# Designing a minibinder for a Sphingobium Hint domain protein

The target is a Hedgehog/Intein (Hint) domain-containing protein from Sphingobium, possibly just one domain of it. Its site is a surface of strands and loops, which an 88-residue minibinder meets with its second helix, strands and loops. All structures and binding effects here are computed, not measured.

Target sequence: MKYAYFTQGGKLLTLASQQQEFPDPTIIAVEVPDDVRANAIFLDLETRTIRERVPFALNVGYNRVSNIPAGTNVAHDGELYHVEDGEIEFDANVIDAVWLHFDHPCFIAQYVAVPTGPEVL

Starting binder: MKLIKNYDDGSEVTIDAEDFKDIIKKLIDNDYPQLKPDPDNSISGSILILLLILRESGKDAKYYNTLVTVKDEDGEDLLEMPLFSIFR

Structure prediction before any mutation:
């Protein structure tokens, strides 16, 4: 058995073999089986049970990404964007792809190249 | 003691160290010289500094779903954390 530590939103921070005392009292500790991996789980706050993260089902289009779960954080060039409306669009001025990191407590983190550039039919 | 970064492409980077303080120092010196080393900490304090370092690396990383594992001399896992779990 080991200890999993989560935010109040259910996002995994770390697994530790020994119990830890963090300065932040809002961190939630849960005992988990030894075979659990840190990038594969989240805490379901309603049931107080560990759940497996699932892959994103992003729709990657030209100059855009849609079907983004509400509450997803997206990183681009060291800037963090919080997405609530399900999509991101890019200016058609950029010819090369834009690289984005997608992160959400309930989903497996993903690094995605979005094709960008002038409108092409 | 060793820290292992397991990347999505199956590659692996290992840092050998004597203790958590040594891991933190090596990470800062090698990858994040702009961060200040923290003084002597409990294991919990070392975890917090490690999370901060991984947060900075996650902003620039090209690999998603990277796992960072810290193992003792017997190969038993002491810590495991995902690179991106430190984003709010």
């Amino acid at each position: 058995m080991k200890y999993a530590y989560f935010t109040q939103g259910g996002k995994l921070l770390t697994l530790a073999s020994q119990q830890q005392e963090f300065p932040d009292p809002t961190i939630i500790a849960v005992e988990v089986p030894d075979d659990v991996r840190a990038n594969a789980i989240f805490l379901d706050l309603e049931t107080r049970t560990i759940r497996e993260r699932v892959p994103f089902a992003l729709n990657v289009g030209y100059n855009r990404v849609s079907n983004i779960p509400a509450g997803t954080n997206v990183a681009h060039d060291g800037e963090l964007y919080h997405v609530e409306d399900g999509e991101i669009e890019f200016d058609a001025n950029v010819i090369d792809a834009v690289w984005l990191h997608f992160d959400h407590p309930c989903f497996i983190a993903q690094y995605v190249a979005v094709p960008t550039g002038p409108e092409v039919l | 003691m060793k820290l292992i970064k397991n990347y999505d492409d199956g590659s692996e980077v290992t840092i050998d160290a004597e203790d958590f303080k040594d891991i933190i120092k090596k990470l800062i010196d090698n990858d994040y010289p702009q961060l200040k080393p923290d003084p002597d900490n409990s294991i919990s304090g070392s975890i917090l500094i490690l999370l901060l370092i991984l947060r900075e690396s996650g902003k620039d990383a090209k690999y998603y779903n990277t796992l960072v594992t810290v193992k003792d001399e017997d190969g038993e896992d002491l810590l495991e954390m995902p690179l991106f779990s430190i984003f709010r």

Each design changes several binder residues in the best design so far, so no outcome can be pinned on one change.

## The helix and strands

Q: Suppose only gains in binding are worth keeping. Do leucine in place of Ile43, isoleucine in place of Leu51, histidine in place of Tyr64 and tyrosine in place of Phe84 qualify?

A: They do; predicted binding rises, and all are kept. Unlike the tyrosine before it, loop residue His64 settles against target His101 and Ala109 to Tyr111. Tyr84 gives up target His101 and Ala109 but, now carrying a hydroxyl, hydrogen-bonds to Arg53 and the Leu12 backbone. On the helix, Ile51 engages target Leu13, while Leu43 loosens from Gln20.

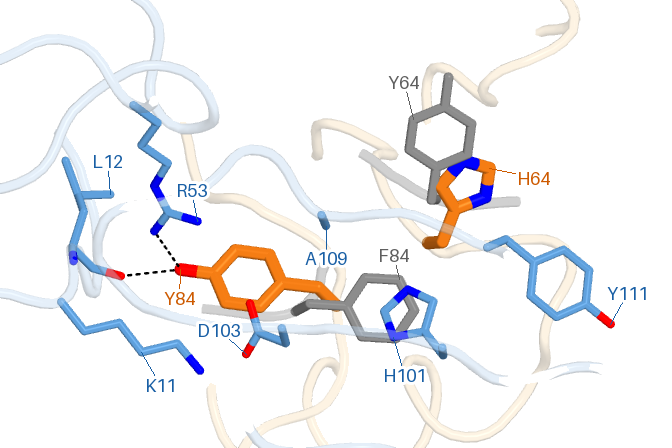
Tyr84 and His64 with target Leu12, Arg53, His101 and Tyr111; old side chains are gray, new ones orange and target residues blue. The close-ups each come from a single predicted structure, whose polar contacts are dashed; the text counts only contacts that most of the models share.

Q: What do glutamine in place of Leu43, threonine in place of Leu79 and phenylalanine in place of Ser85 do to affinity?

A: They lower predicted affinity sharply, leaving no reliable binding mode. Phenylalanine cannot make Ser85's hydrogen bond to target His101, and threonine offers target Ala16 less nonpolar surface than leucine does.

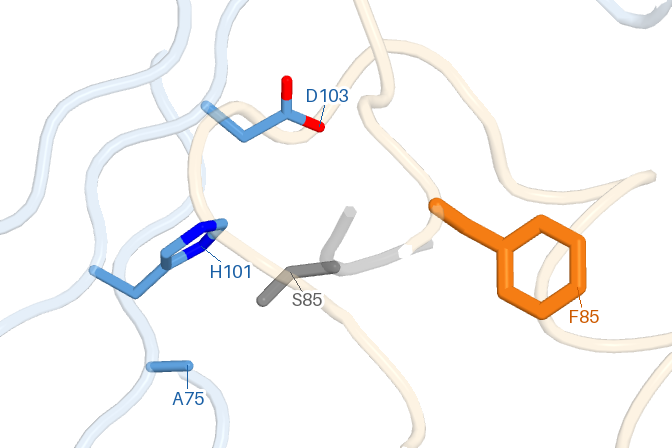
Phenylalanine in place of Ser85, overlaid on the earlier pose near target His101 and Asp103.

Q: Up, down or flat: binding with tyrosine in place of Ser44, tryptophan in place of Ala61, tyrosine in place of Leu67 and leucine in place of Glu80?

A: Far down in the prediction, with no dependable pose. Leucine cannot reproduce binder Glu80's salt bridge to target Arg37, and the new rings may crowd the interface.

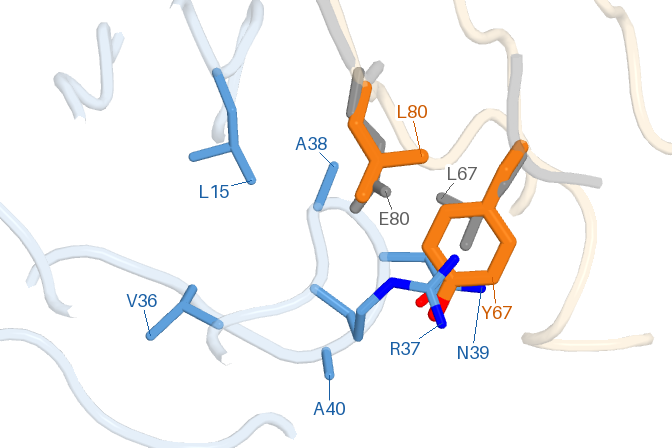
Leucine at 80 and tyrosine at 67, overlaid on the earlier pose near target Arg37, Ala38 and Asn39.

Q: Do histidine in place of Leu43, valine in place of Ile47 and glutamine in place of Leu78 earn a place?

A: No; predicted binding collapses, and the binder's placement becomes uncertain. Valine may cover target Gln20 and Phe22 less well. Binder Leu78 pairs with target Ser17 through its backbone, which glutamine also has, so that contact explains little.

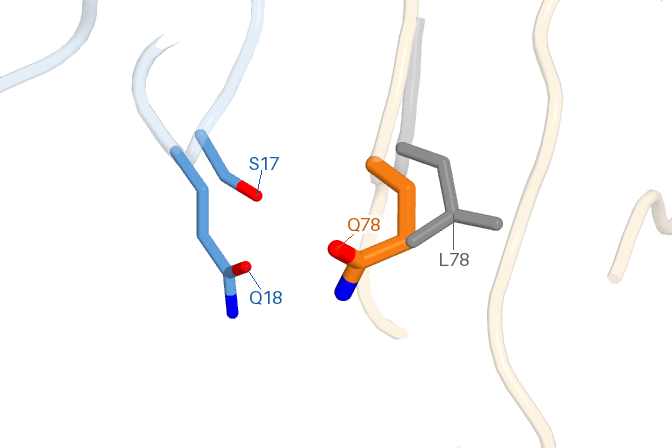
Glutamine in place of Leu78, with target Ser17 and Gln18.

Q: How does affinity respond to valine in place of Ile51, lysine in place of Ala61 and glutamine in place of Leu67?

A: It is predicted to fall. Lys61 gains a salt bridge to target Asp77, and Val51 still meets Leu13. But polar Gln67 only grazes target Ala38 and Asn39, where leucine nestles, and binder Ser44 loses its hydrogen bond to target Gln20.

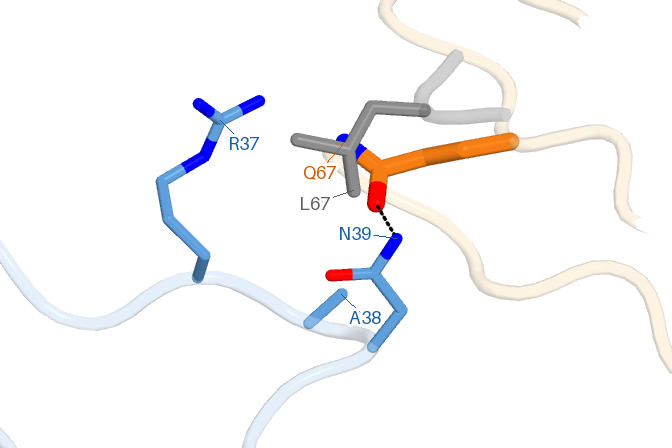
Glutamine in place of Leu67, with target Arg37, Ala38 and Asn39.

Q: Which way does binding go with tyrosine in place of Ile47, valine in place of Leu67 and serine in place of Phe87?

A: Down, as modelled. The binder shifts, and bulky Tyr47 trades target Gln20 for Pro23 while keeping Phe22. Shorter Val67 lets go of target Ala38. Ser87 still touches target Leu80.

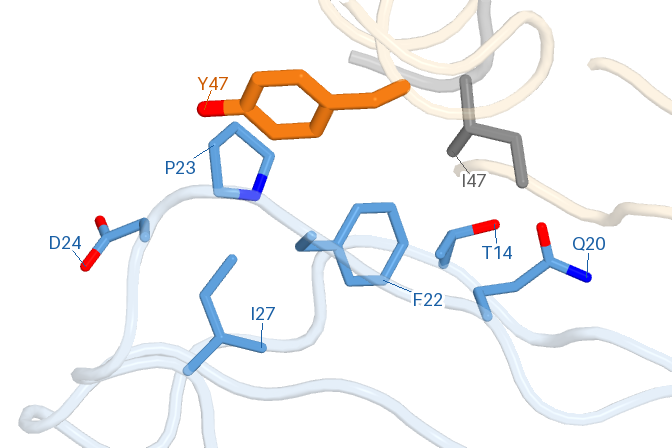
Tyrosine in place of Ile47, with target Gln20, Phe22 and Pro23.

Q: Are threonine in place of Ile47, aspartate in place of Leu67, tyrosine in place of Glu80 and tryptophan in place of Pro82 worth keeping?

A: No; predicted binding drops steeply, and no convincing pose emerges. The salt bridge to target Arg37 again loses its acid, polar groups replace nonpolar packing at 47 and 67, and tryptophan may not fit proline's spot by target Leu12 and Ala38.

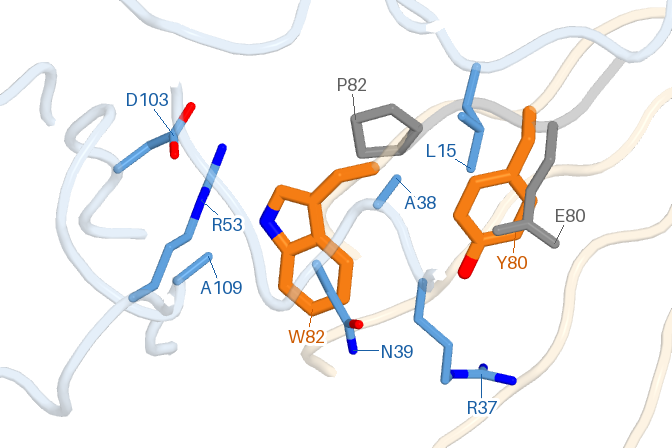
Tyrosine at 80 and tryptophan at 82, with target Leu15, Arg37 and Ala38.

## The loops around target His101

Q: What happens to affinity with glutamine in place of Leu48, serine in place of Ala61 and tyrosine in place of His64?

A: Predicted affinity rises, making this the best design so far. The pose shifts, and the restored Tyr64 lies against target Ala75, Leu80 and His101, a largely nonpolar patch suited to a ring. Gln48 and Ser61 make little contact, but binder Leu43 reaches target Gln18 and binder Ile51 reaches target Phe22, so the repositioning may be what helps.

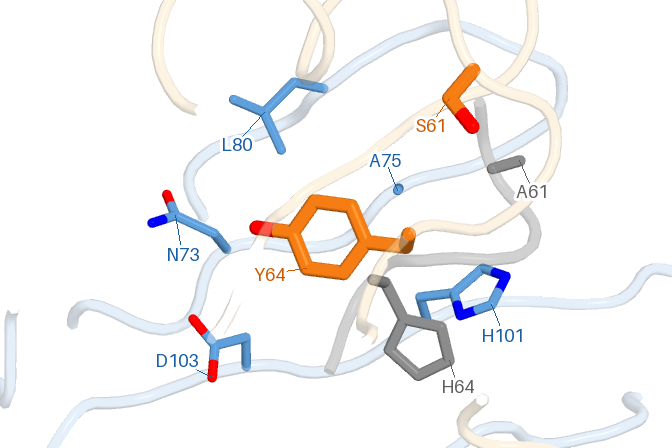
Tyr64 and Ser61 near target Ala75, Leu80 and His101, with the old binder overlaid on the new pose.

Q: Up, down or flat: binding with methionine in place of Leu54, leucine in place of Ile86 and tyrosine in place of Phe87?

A: Up, by prediction, and all are carried forward. The pose shifts again. Leu86 spreads over target Asn73 to Ala75, Leu80, His101 and Asp103, its backbone bonding to Asn73 and Asp103. Where phenylalanine has no lasting contact, Tyr87 rests on target Lys11, His104 and Pro105 and hydrogen-bonds to the backbones of Gly71, Asn73 and Asp103. This anchored tail probably matters more than Met54, which only brushes target Leu13.

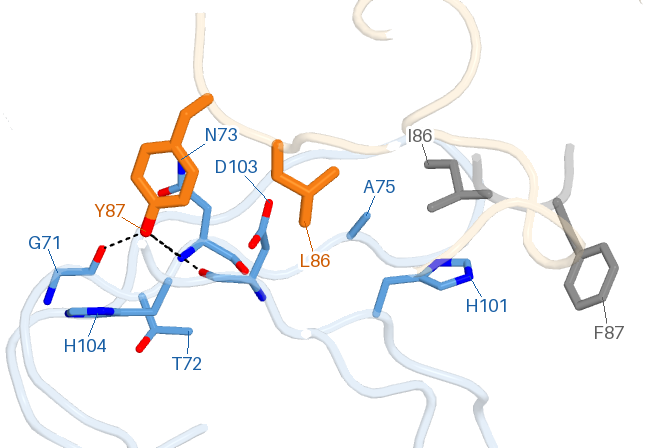
Leu86 and Tyr87 with target Gly71, Asn73, Asp103 and His104, with the old binder overlaid on the new pose.

Q: Do valine in place of Ile47, leucine in place of Met54, glutamate in place of Lys59 and threonine in place of Tyr64 make the cut?

A: They don't; predicted binding falls a long way. Val47 keeps target Phe22 but loses Thr14 and Gln20, Glu59 leaves target Gly78, and Leu54 makes no stable contact. Thr64 retains tyrosine's partners and adds a hydrogen bond to the backbone of target Ala109, so the trouble may lie elsewhere.

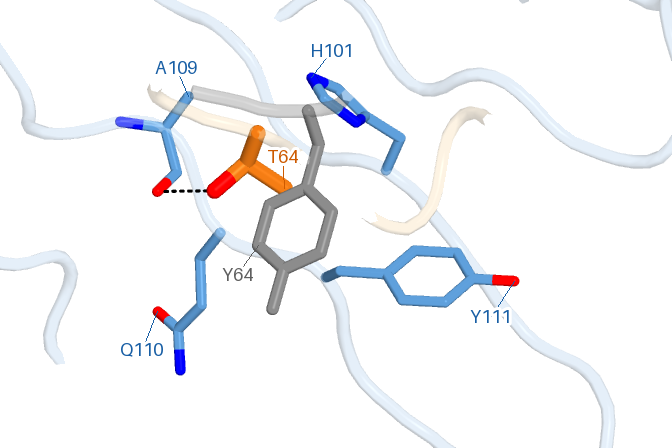
Threonine in place of Tyr64, with target His101, Ala109 and Tyr111.

Q: What do isoleucine in place of Gly58, glutamine in place of Asn65, valine in place of Leu78 and arginine in place of Pro82 do to affinity?

A: They lower it, in the model. Arg82 leaves target Leu12 and comes near Arg53, where like charges probably repel. Gln65 hydrogen-bonds to target His101, Val78 stays paired with Ser17, and Ile58 finds no partner. The pose shifts, costing binder Leu43 its helix-face contacts.

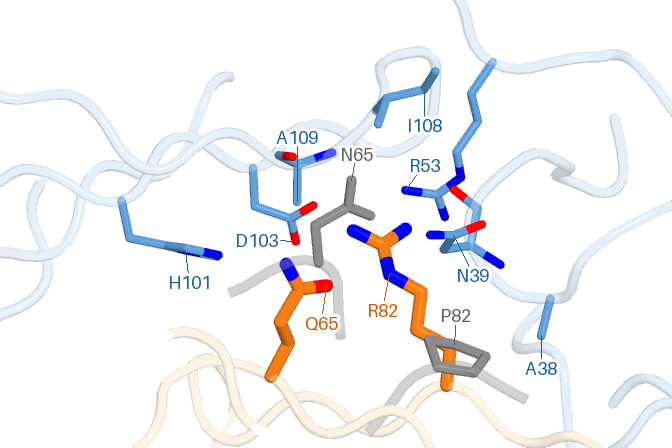
Arginine at 82 and glutamine at 65, with target Asn39, Arg53 and His101.

## The tail and the helix face

Q: Where does binding head with valine in place of Thr69, valine in place of Leu86 and glutamate in place of Tyr87?

A: Steeply down, as predicted. Glu87 loses tyrosine's packing and hydrogen bonds, and its charge may sit poorly near target Asp103. Smaller Val86 no longer reaches target Val74, Ala75 or His101. Position 69 hardly touches the target either way.

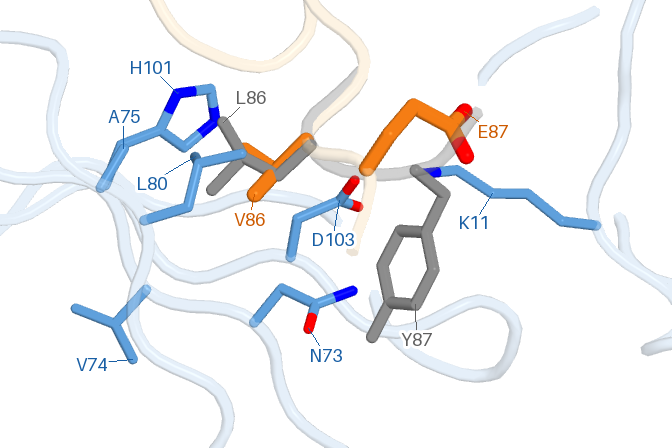
Valine at 86 and glutamate at 87, with target Lys11, Asn73 and Asp103.

Q: Would isoleucine in place of Leu43, valine in place of Ile47, valine in place of Leu78 and isoleucine in place of Met81 qualify as an improvement?

A: No; predicted binding is much weaker. These conservative swaps thin the packing: Ile43 merely skims target Gln18 and Gln20, Val47 loses Thr14 and Phe22, and Ile81 loosens from Thr14. Val78 preserves the backbone bonds to target Ser17.

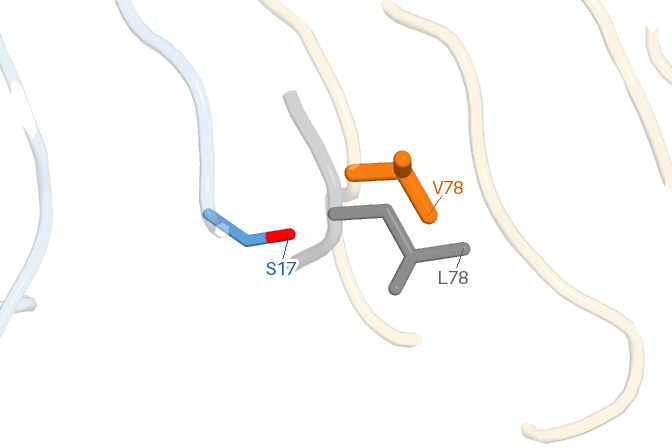
Valine in place of Leu78, with target Ser17.

Q: How does affinity fare with aspartate in place of Ile51, asparagine in place of Met81 and tyrosine in place of Ser85?

A: Predicted affinity plunges, with no trustworthy pose. Polar groups replace the nonpolar side chains against target Phe22 and Thr14, and burying them is probably costly. Tyrosine also adds bulk to the tail.

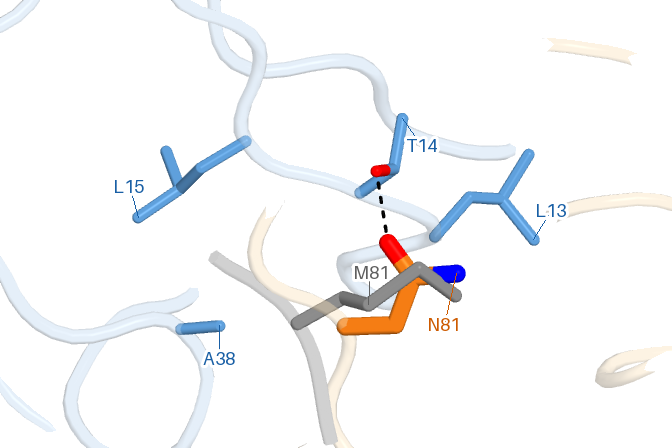
Asparagine in place of Met81, with target Leu13, Thr14 and Leu15.

Q: Up, down or flat: binding with leucine in place of Ile47, alanine in place of Ser61, valine in place of Thr66 and proline in place of Ser85?

A: Far down, as computed. Leu47 keeps isoleucine's partners, Val66 stays off the interface, and Ala61 leaves target Tyr111. Pro85 meets target Ala75 and His101 while binder Leu86 loses target Asn73 and Val74, suggesting that proline's rigid backbone redirects the tail.

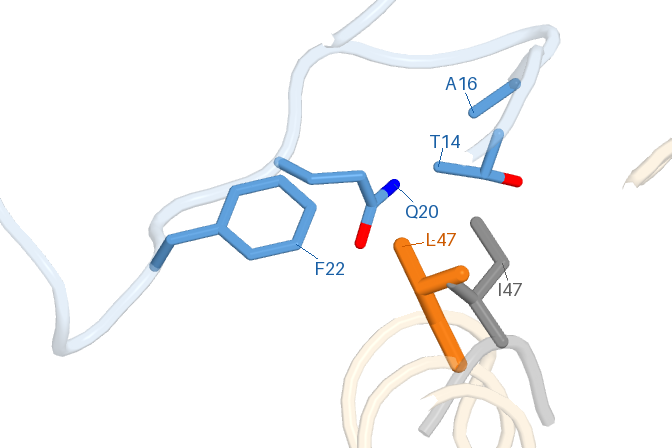
Leucine in place of Ile47, with target Thr14, Gln20 and Phe22.

Q: Do proline in place of Ser85, isoleucine in place of Leu86 and phenylalanine in place of Tyr87 deserve keeping?

A: No; predicted binding drops heavily. Pro85 touches target His101, but Ile86 keeps only glancing contacts, and Phe87, lacking the hydroxyl, has no lasting partner. The tail's hydrogen bonds to target Asn73 and Asp103 disappear.

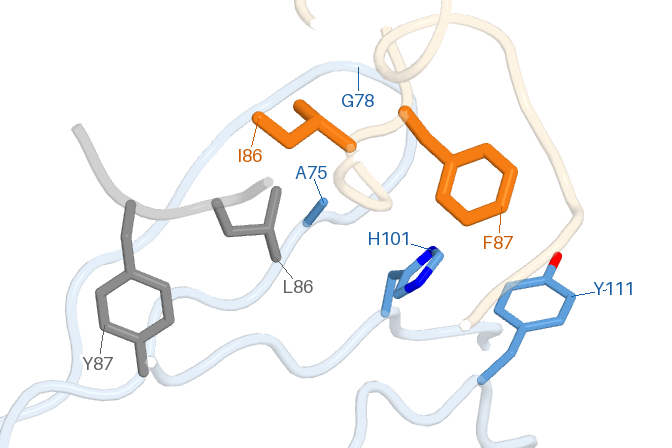
Isoleucine at 86 and phenylalanine at 87 near target Ala75 and His101, with the old binder overlaid on the new pose.

## What the target wants

The best design overall is the one that introduces Met54, Leu86 and Tyr87, also inheriting Leu43, Gln48, Ile51, Ser61 and Tyr84. It is predicted to bind far better than the starting binder, with a confidently modelled interface.

Final binder: MKLIKNYDDGSEVTIDAEDFKDIIKKLIDNDYPQLKPDPDNSLSGSIQILILIMRESGKDSKYYNTLVTVKDEDGEDLLEMPLYSLYR

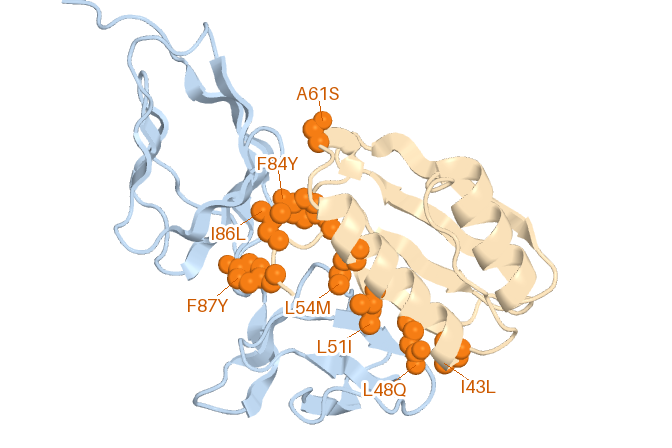
The final complex, target pale blue and binder pale orange, with side chains that differ from the start as orange spheres.

The predictions favor a binder strand paired with target Leu15 and Ser17, with an acid at 80 for target Arg37, methionine at 81 on Thr14 and proline at 82 on Leu12. They favor aliphatic helix residues at 43, 47 and 51 covering target Thr14, Gln18, Gln20 and Phe22, and leucine at 67 beside Asn39. In the loops, they favor tyrosines at 64 and 84, with Leu86 and Tyr87 anchoring the tail around target Asn73 and Asp103.

Although no change is tested alone, the predictions argue against removing the acid at 80, shrinking Ile47, or putting polar groups at 51, 67 or 81. They also disfavor positive charge near target Arg53, proline or a large ring at 85, and replacing Leu86 and Tyr87 even with close relatives.